Q: The target is an acylphosphatase from Lachnospiraceae: MQRRQLIFSGRVQGVGFRFTAGNIASDLGLTGWVKNNLDGTVTMEVQGDSLKIYQLIKELKNDGYIEIEHIESCSKDIVDNESKFRTIY

The starting binder is a nanobody, numbered sequentially: QVQLQESGGGLVQPGGSLRLSCAASGDILKIELIGWYRQSPGKQRELVATIFPDGIREHVYSVKGRFTISRENAKNAWYLQMNSLKPEDTGVYYCHAIFSDLRESWGQGTQVTVSS

Predicted complex (target, then binder):
């Protein structure tokens, strides 16, 4: 169990990233949130099993419209009682 | 089973450089993700850098621009070039792999000490 903040760079806005991330994260039992940033990047906080977090990133990279060029990350403290993965607008 | 072995750790002055190596041996399946983690005394193991099969990299913010992960597929080896080292980079560095069947493997760790 870990929580990570991820900042995705590349062709990540306007390509269904947040919708796709939400569907994959929910299917994998991951919790957290995803948000578009003003600079064209996408920030995600994701919590769950470390291999499931890797699977989320792998599935996002396999999407036909999303092109991830770099991921910046940091560790975050676990959020107790988080049960959903939400899109922030 | 797959075994991972780190090398290249040691004592270095602030501002110096080290190059860590990881060699994989054993029943090597297709490697999906390779990376480096570190653990400072009294802290949890944290991600340093990973590289995906397509060459896309993930770095923790504190090492961006100073550390570079690279891969040598012909040797089942990968490296962490560590430049501009700081005392806060001190810790045990572990190589890490995720394989095509979603198993993961860890090395035993190599000590990096950055001190005057």
């Amino acid at each position: 169990m870990q929580r990570r903040q991820l900042i995705f760079s590349g062709r990540v806005q306007g390509v269904g990233f947040r919708f796709t991330a939400g569907n994959i994260a929910s299917d994998l039992g991951l919790t957290g949130w995803v948000k578009n940033n003003l600079d064209g990047t996408v920030t995600m906080e994701v919590q769950g099993d470390s291999l499931k977090i890797y699977q989320l990133i792998k599935e996002l990279k396999n999407d036909g419209y999303i092109e991830i060029e770099h991921i910046e990350s940091c560790s975050k403290d676990i959020v107790d009682n988080e049960s959903k993965f939400r899109t922030i607008y | 089973q797959v075994q991972l072995q780190e090398s290249g750790g040691g004592l270095v002055q602030p501002g110096g450089s080290l190059r860590l190596s990881c060699a994989a041996s054993g029943d090597i399946l297709k490697i999906e993700l390779i990376g480096w983690y570190r653990q400072s005394p009294g802290k949890q193991r944290e991600l340093v850098a990973t590289i995906f099969p397509d060459g896309i990299r993930e770095h923790v913010y504190s090492v961006k621009g100073r550390f570079t992960i690279s891969r040598e597929n012909a040797k089942n080896a990968w490296y962490l070039q560590m430049n501009s080292l700081k005392p806060e980079d001190t810790g045990v560095y572990y190589c890490h792999a995720i394989f095509s069947d979603l198993r993961e493997s860890w090395g035993q760790g190599t000590q990096v000490t950055v001190s005057s």

A: All structures and binding effects here are computed predictions, not laboratory measurements.

Q: What does I56V do? In the binder's CDR2, I56 rests against target I68 and E69.

A: Predicted affinity is essentially unchanged, and the starting design remains the incumbent. The nanobody docks differently, with V56 against target Q2, so this says little about valine at the original site.

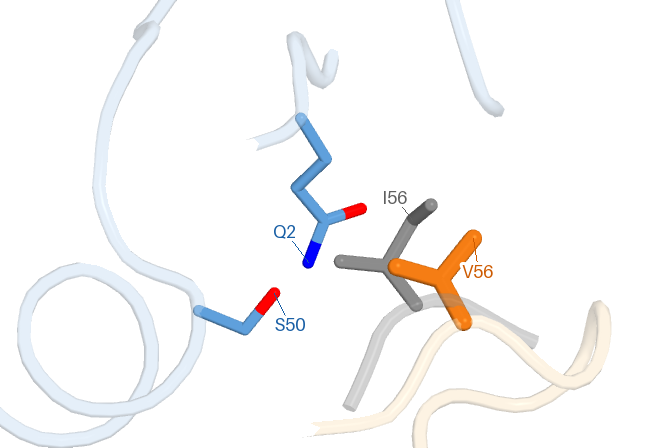
I56V near target Q2 and S50, with the old binder overlaid on the new pose: old side chain gray, new orange, target residues blue. Dashes in these pictures mark polar contacts in a single prediction; some don't hold up in repeat predictions, and the text doesn't count them.

Q: And I56V/E58L? Binder E58, also in CDR2, forms a salt bridge with target R4, hydrogen-bonds to S73 and lies against I71 and S73.

A: This variant is inferior by the score. No reliable binding mode emerges. Leucine cannot make glutamate's polar bonds, but either mutation could be responsible.

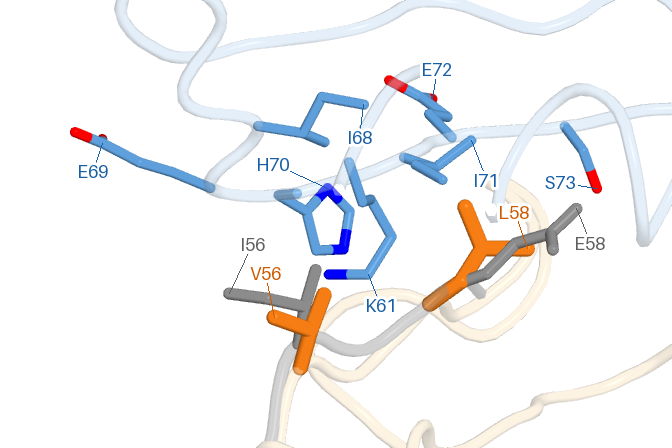
I56V/E58L overlaid on the earlier pose, near target I68, E69, I71 and S73.

Q: What about D54P/I56F? Binder D54 pairs with the charge of target K61, close to I56 in CDR2.

A: Predicted affinity falls sharply. The model cannot place the binder with confidence. Proline removes a charge and constrains the backbone while phenylalanine adds bulk, and either might upset the loop.

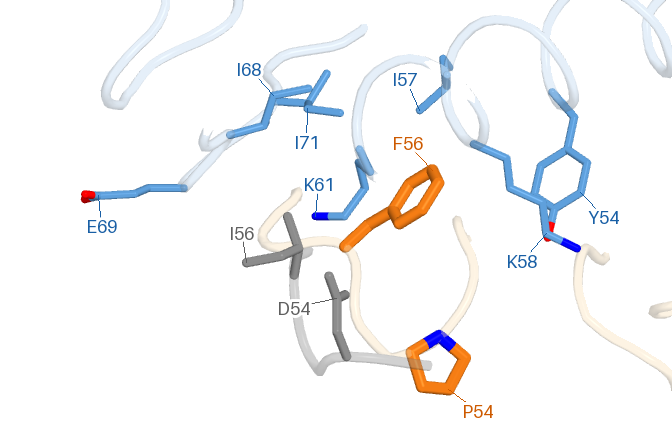
D54P/I56F near target K61, I68 and E69.

Q: How does F52L/H59F fare? In CDR2, binder F52 sits on target Y54, I57 and K61, while the backbone of H59 hydrogen-bonds to target I71 and S73.

A: It is predicted to destabilize the complex greatly. The docking is uncertain. Leucine may cover the target's helix less well than an aromatic ring, though H59F could also contribute.

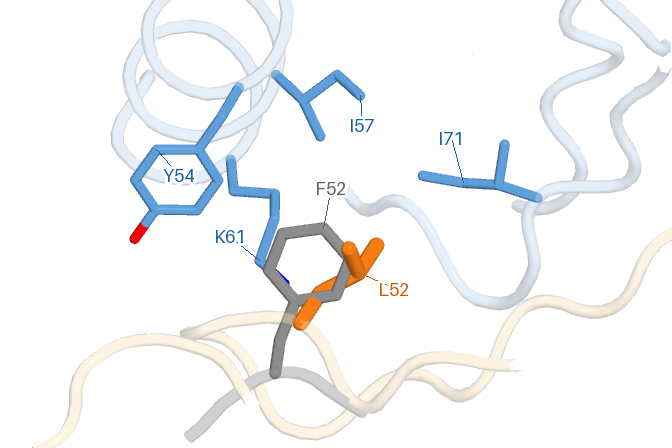
F52L overlaid on the earlier pose, near target Y54, I57 and K61.

Q: Suppose the mutations are F52I/I98L? Besides F52, this changes binder I98, a CDR3 residue touching target L51 and Y54.

A: The pair is expected to reduce affinity severely. Again there is no trustworthy pose. Both side chains remain hydrophobic, which suggests that shape matters at one or both positions.

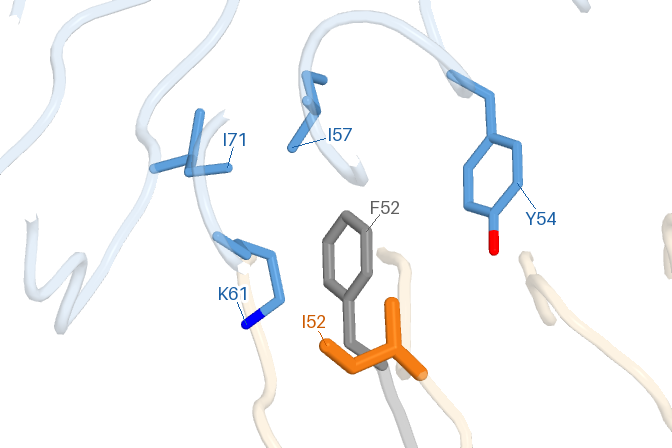
F52I overlaid on the earlier pose, near target Y54, I57 and K61.

Q: What happens with L33N/E58L? Binder L33, in CDR1, leans on target Y54, and E58 has its bonds to target R4 and S73.

A: Predicted affinity rises, making this the incumbent. N33 still meets target Y54, L58 lies against target I71 and S73, and binder framework residue V60 gains contact with S73. The R4 salt bridge is therefore dispensable here. Leucine plausibly suits the nonpolar I71, but E58L fared worse alongside I56V, so it cannot take the credit alone.

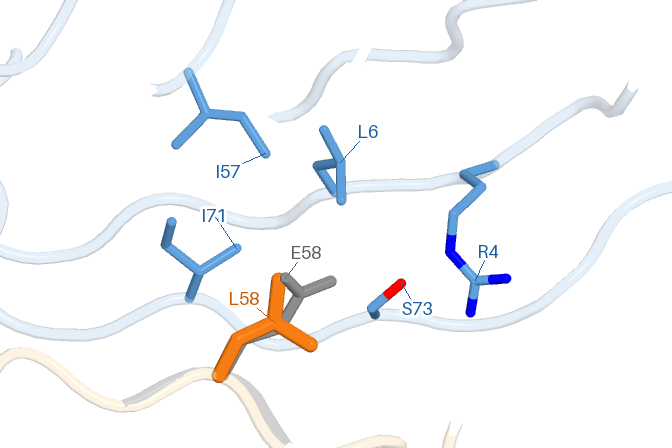
E58L near target R4, I71 and S73.

Q: On that background, what of F52M/I56W? The binder's F52 covers the target helix, and I56 lies by the strand at target I68.

A: By the score it is far inferior. No dependable arrangement is found. Flexible methionine may be a poor substitute for a flat ring, or tryptophan may crowd position 56.

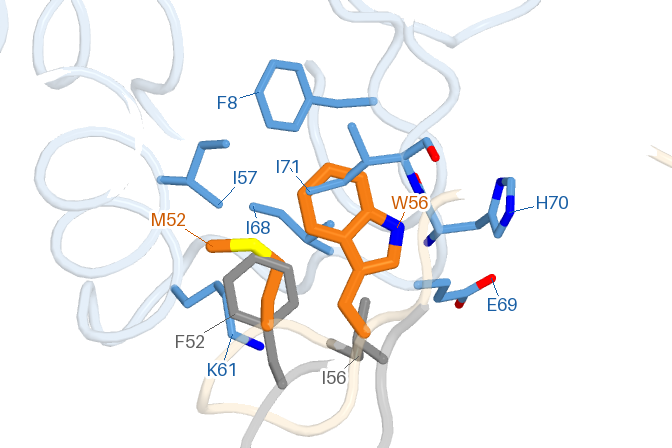
F52M/I56W overlaid on the earlier pose, near target I57, K61 and I68.

Q: And F52L/I56A, at those same helix and strand contacts?

A: A large drop in affinity is predicted. The binder's placement is unresolved. Both side chains shrink, which could leave too little nonpolar surface against the target.

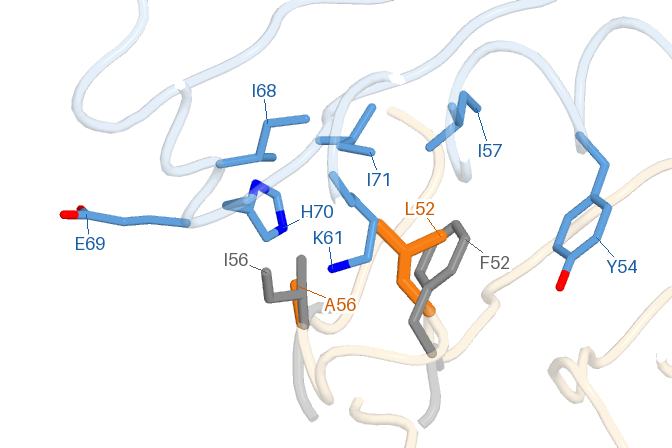
F52L/I56A overlaid on the earlier pose, near target Y54, K61 and I68.

Q: What does N33W/H59P do? Binder N33 touches target Y54, and H59 makes backbone bonds to target I71 and S73.

A: The complex is predicted to be much less stable. There is no convincing pose to inspect. Proline lacks the backbone NH used in strand pairing, a likely problem, although tryptophan might also be too large at 33.

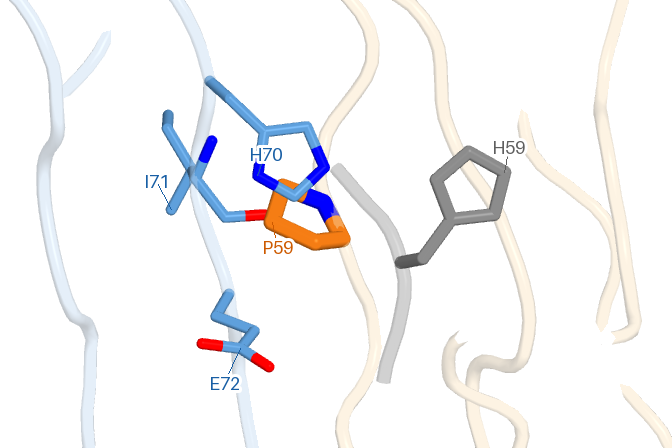
H59P overlaid on the earlier pose, near target H70, I71 and E72.

Q: How about F52W alone, replacing the binder ring that contacts target Y54, I57 and K61?

A: It is expected to enhance affinity and joins the incumbent. W52 keeps all three contacts and also reaches target I71. Binder I56 now touches target K61, while binder I98 loses target L51. The larger ring probably helps by spanning helix and strand, consistent with the poor showing of every variant with a nonaromatic residue here.

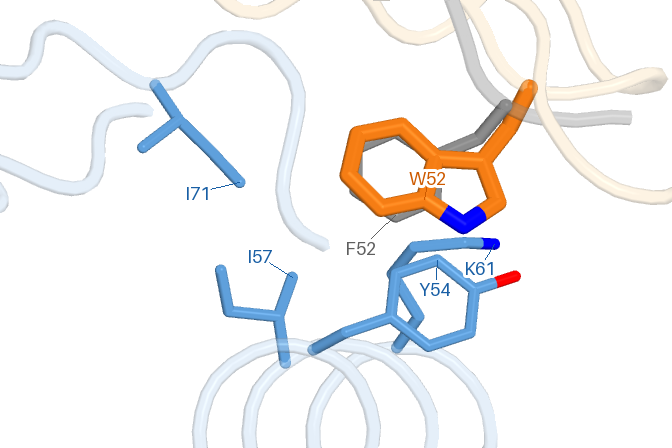
F52W near target Y54, I57, K61 and I71.

Q: What about E32D/E104Q? In CDR1, binder E32 hydrogen-bonds to target Y54 and both packs and forms a salt bridge with K58. In CDR3, E104 touches target L51.

A: The variant is superior by the score, and both mutations are kept. D32 preserves the same interactions, while Q104 only grazes target L51. A shorter acid may hold its partners with less flexibility, or removing a charge beside leucine may help. The contacts do not settle which.

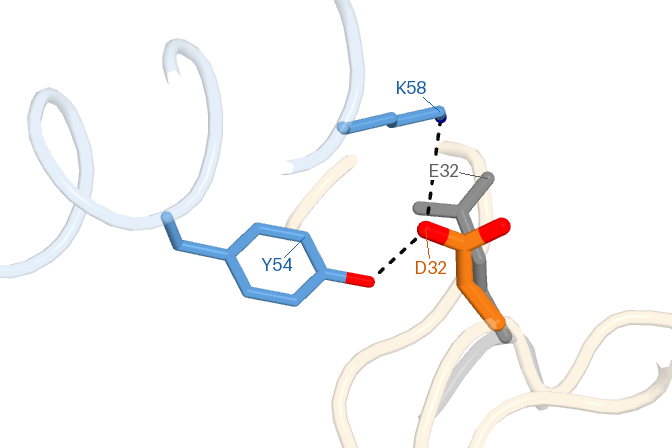
E32D near target Y54 and K58.

Q: And L102G? In the binder's CDR3, L102 lies against target Y54 and Q55.

A: Predicted affinity drops steeply. Glycine loses both contacts and merely brushes target L51. Binder D32 stops packing against target K58, though binder K64 gains packing with target E72. Leucine probably provides needed cover for the tyrosine, and glycine may also loosen the loop.

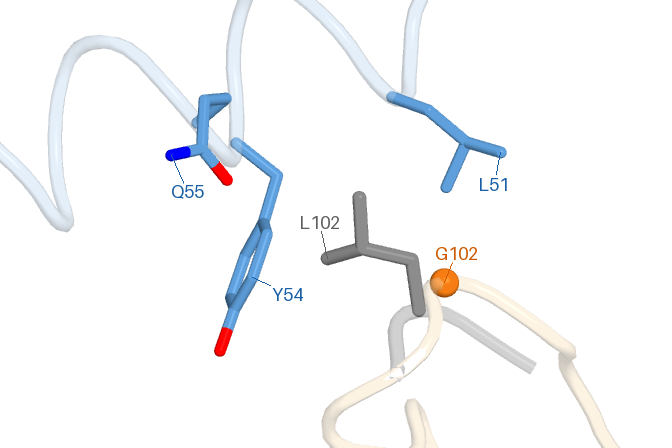
L102G near target L51, Y54 and Q55.

Q: What comes of D32N/L58M? Binder D32 bonds to target Y54 and K58, and L58 rests on target I71 and S73.

A: This is predicted to destabilize the complex. N32 still touches target K58 but loses the salt bridge and hydrogen bond. M58 extends to target Y54 and I57. Binder Y37 gains a hydrogen bond to target Y54 and I98 regains target L51, while L102 leaves the tyrosine. The lost charge pair may outweigh the added contacts, though methionine could share the blame.

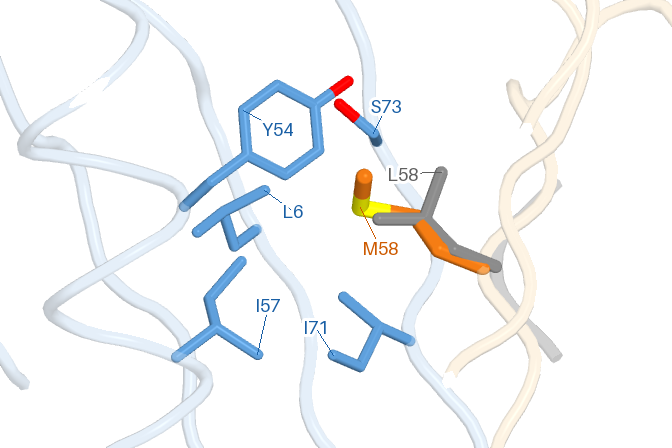
L58M near target Y54, I57, I71 and S73.

Q: And D32Q/L58I, changing the same acid and leucine?

A: It is expected to reduce affinity greatly. The prediction settles on no credible pose. Glutamine cannot form the salt bridge with target K58, and isoleucine's branch near the backbone may fit poorly against target I71.

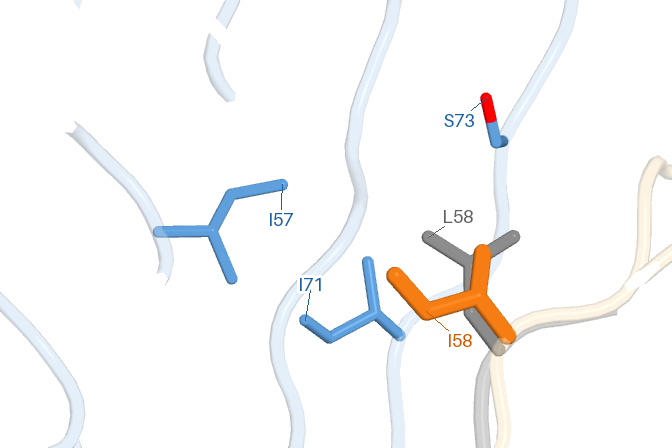
L58I near target I57, I71 and S73.

Q: What about I56V/L58E? Binder I56 now contacts target K61 and I68, and L58 contacts target I71 and S73.

A: Affinity is predicted to fall. V56 touches target I68 and E69, and E58 restores the bonds to target R4 and S73. However, binder W52 trades target I71 for K58, binder V60 leaves target S73, and D32 packs less against target K58. The recovered polar bonds apparently do not compensate for the disturbed packing.

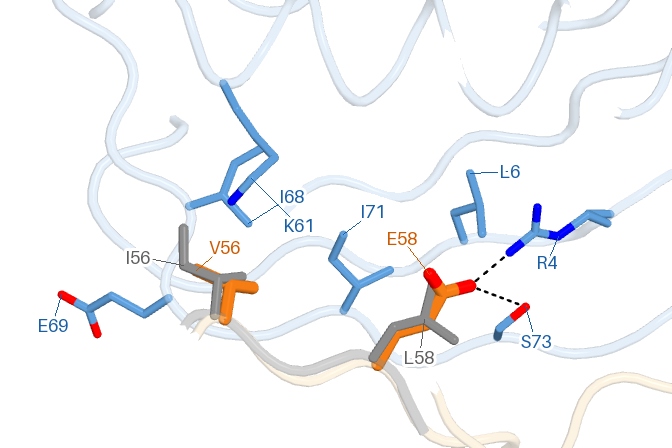
I56V/L58E near target R4, I68, E69, I71 and S73.

Q: How does I98G/L102F fare? Both binder residues touch target Y54, and L102 also reaches Q55.

A: It scores as far inferior. The nanobody adopts another pose, with F102 on target R18 and G98 scarcely reaching target Y89. Removing one CDR3 side chain and enlarging the other probably spoils the fit around target Y54.

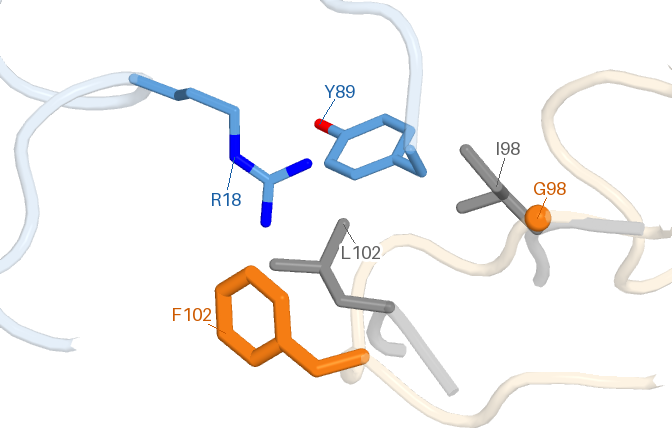
I98G/L102F near target R18 and Y89, with the old binder overlaid on the new pose.

Q: What does N33D/L58M do? Binder N33 sits against target Y54, and L58 against target I71 and S73.

A: It is predicted to destabilize the complex markedly. Both replacements keep those contacts, and binder D32 loses its packing on target K58, which hardly explains so large an effect. A second acid beside D32 might be unfavorable, but methionine's role is not isolated.

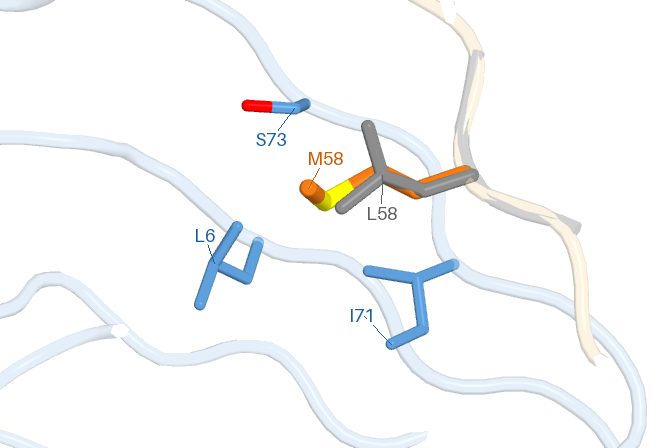
L58M near target L6, I71 and S73.

Q: And L29S/I56V? Binder L29, in CDR1, has no consistent target contact, while I56 touches target K61 and I68.

A: Predicted affinity rises, and this becomes the incumbent. S29 makes no stable contact either, and V56 retains only target I68, so the contacts do not explain the gain. Serine might influence the CDR1 loop indirectly, but neither mutation is tested alone on this background.

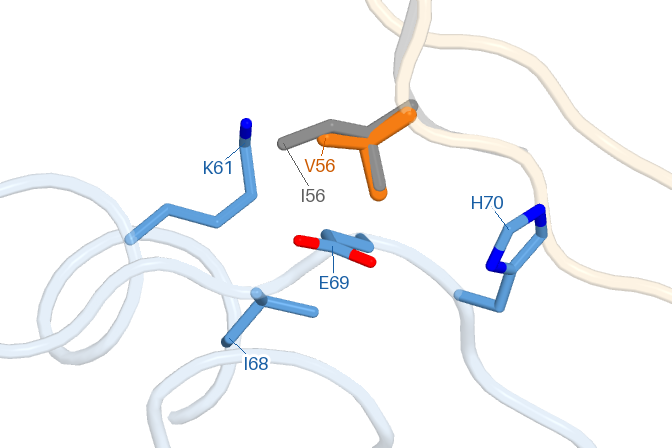
I56V near target K61, I68 and E69.

Q: Which design is best overall?

A: That one, carrying L29S/E32D/L33N/F52W/I56V/E58L/E104Q. It is far superior to the start by the score and has a confidently predicted interface: QVQLQESGGGLVQPGGSLRLSCAASGDISKIDNIGWYRQSPGKQRELVATIWPDGVRLHVYSVKGRFTISRENAKNAWYLQMNSLKPEDTGVYYCHAIFSDLRQSWGQGTQVTVSS

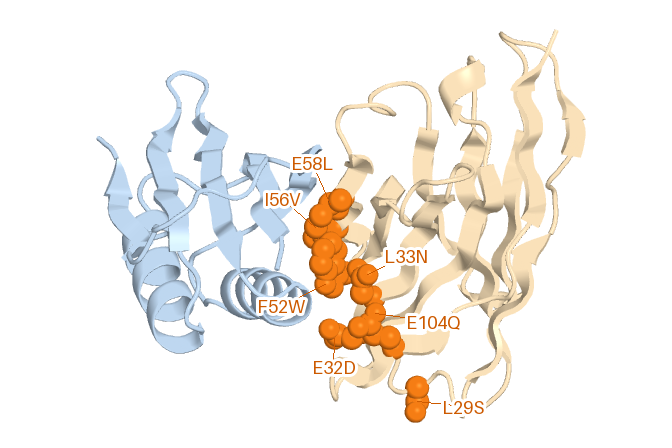
The final complex, with the target pale blue, the binder pale orange and side chains differing from the start as orange spheres.

Q: What does this target want from a binder?

A: The predictions favor gripping a helix and the neighboring strand together. On the helix, they favor a large aromatic at binder position 52, with tryptophan spanning target Y54, I57 and K61 and reaching I71 on the strand. Binder I98 and L102 supply aliphatic cover for target Y54, with neutral N33 alongside. Acids at binder 32 and 54 pair with target K58 and K61, respectively.

Along the strand, the favored design hydrogen-bonds the backbone of binder R57, H59 and Y61 to target I71 and S73. It places leucine at 58 against target I71, a modest branched side chain at 56 against target I68, and binder K64 opposite target E72.

The clearest change to avoid is glycine at 102. Evidence from combined mutations also argues against nonaromatic residues at 52, neutral amides at 32, aspartate or tryptophan at 33, proline at 54 or 59, aromatics or alanine at 56, methionine or isoleucine at 58, and glycine at 98. An extra salt bridge or additional contacts do not by themselves ensure higher predicted affinity.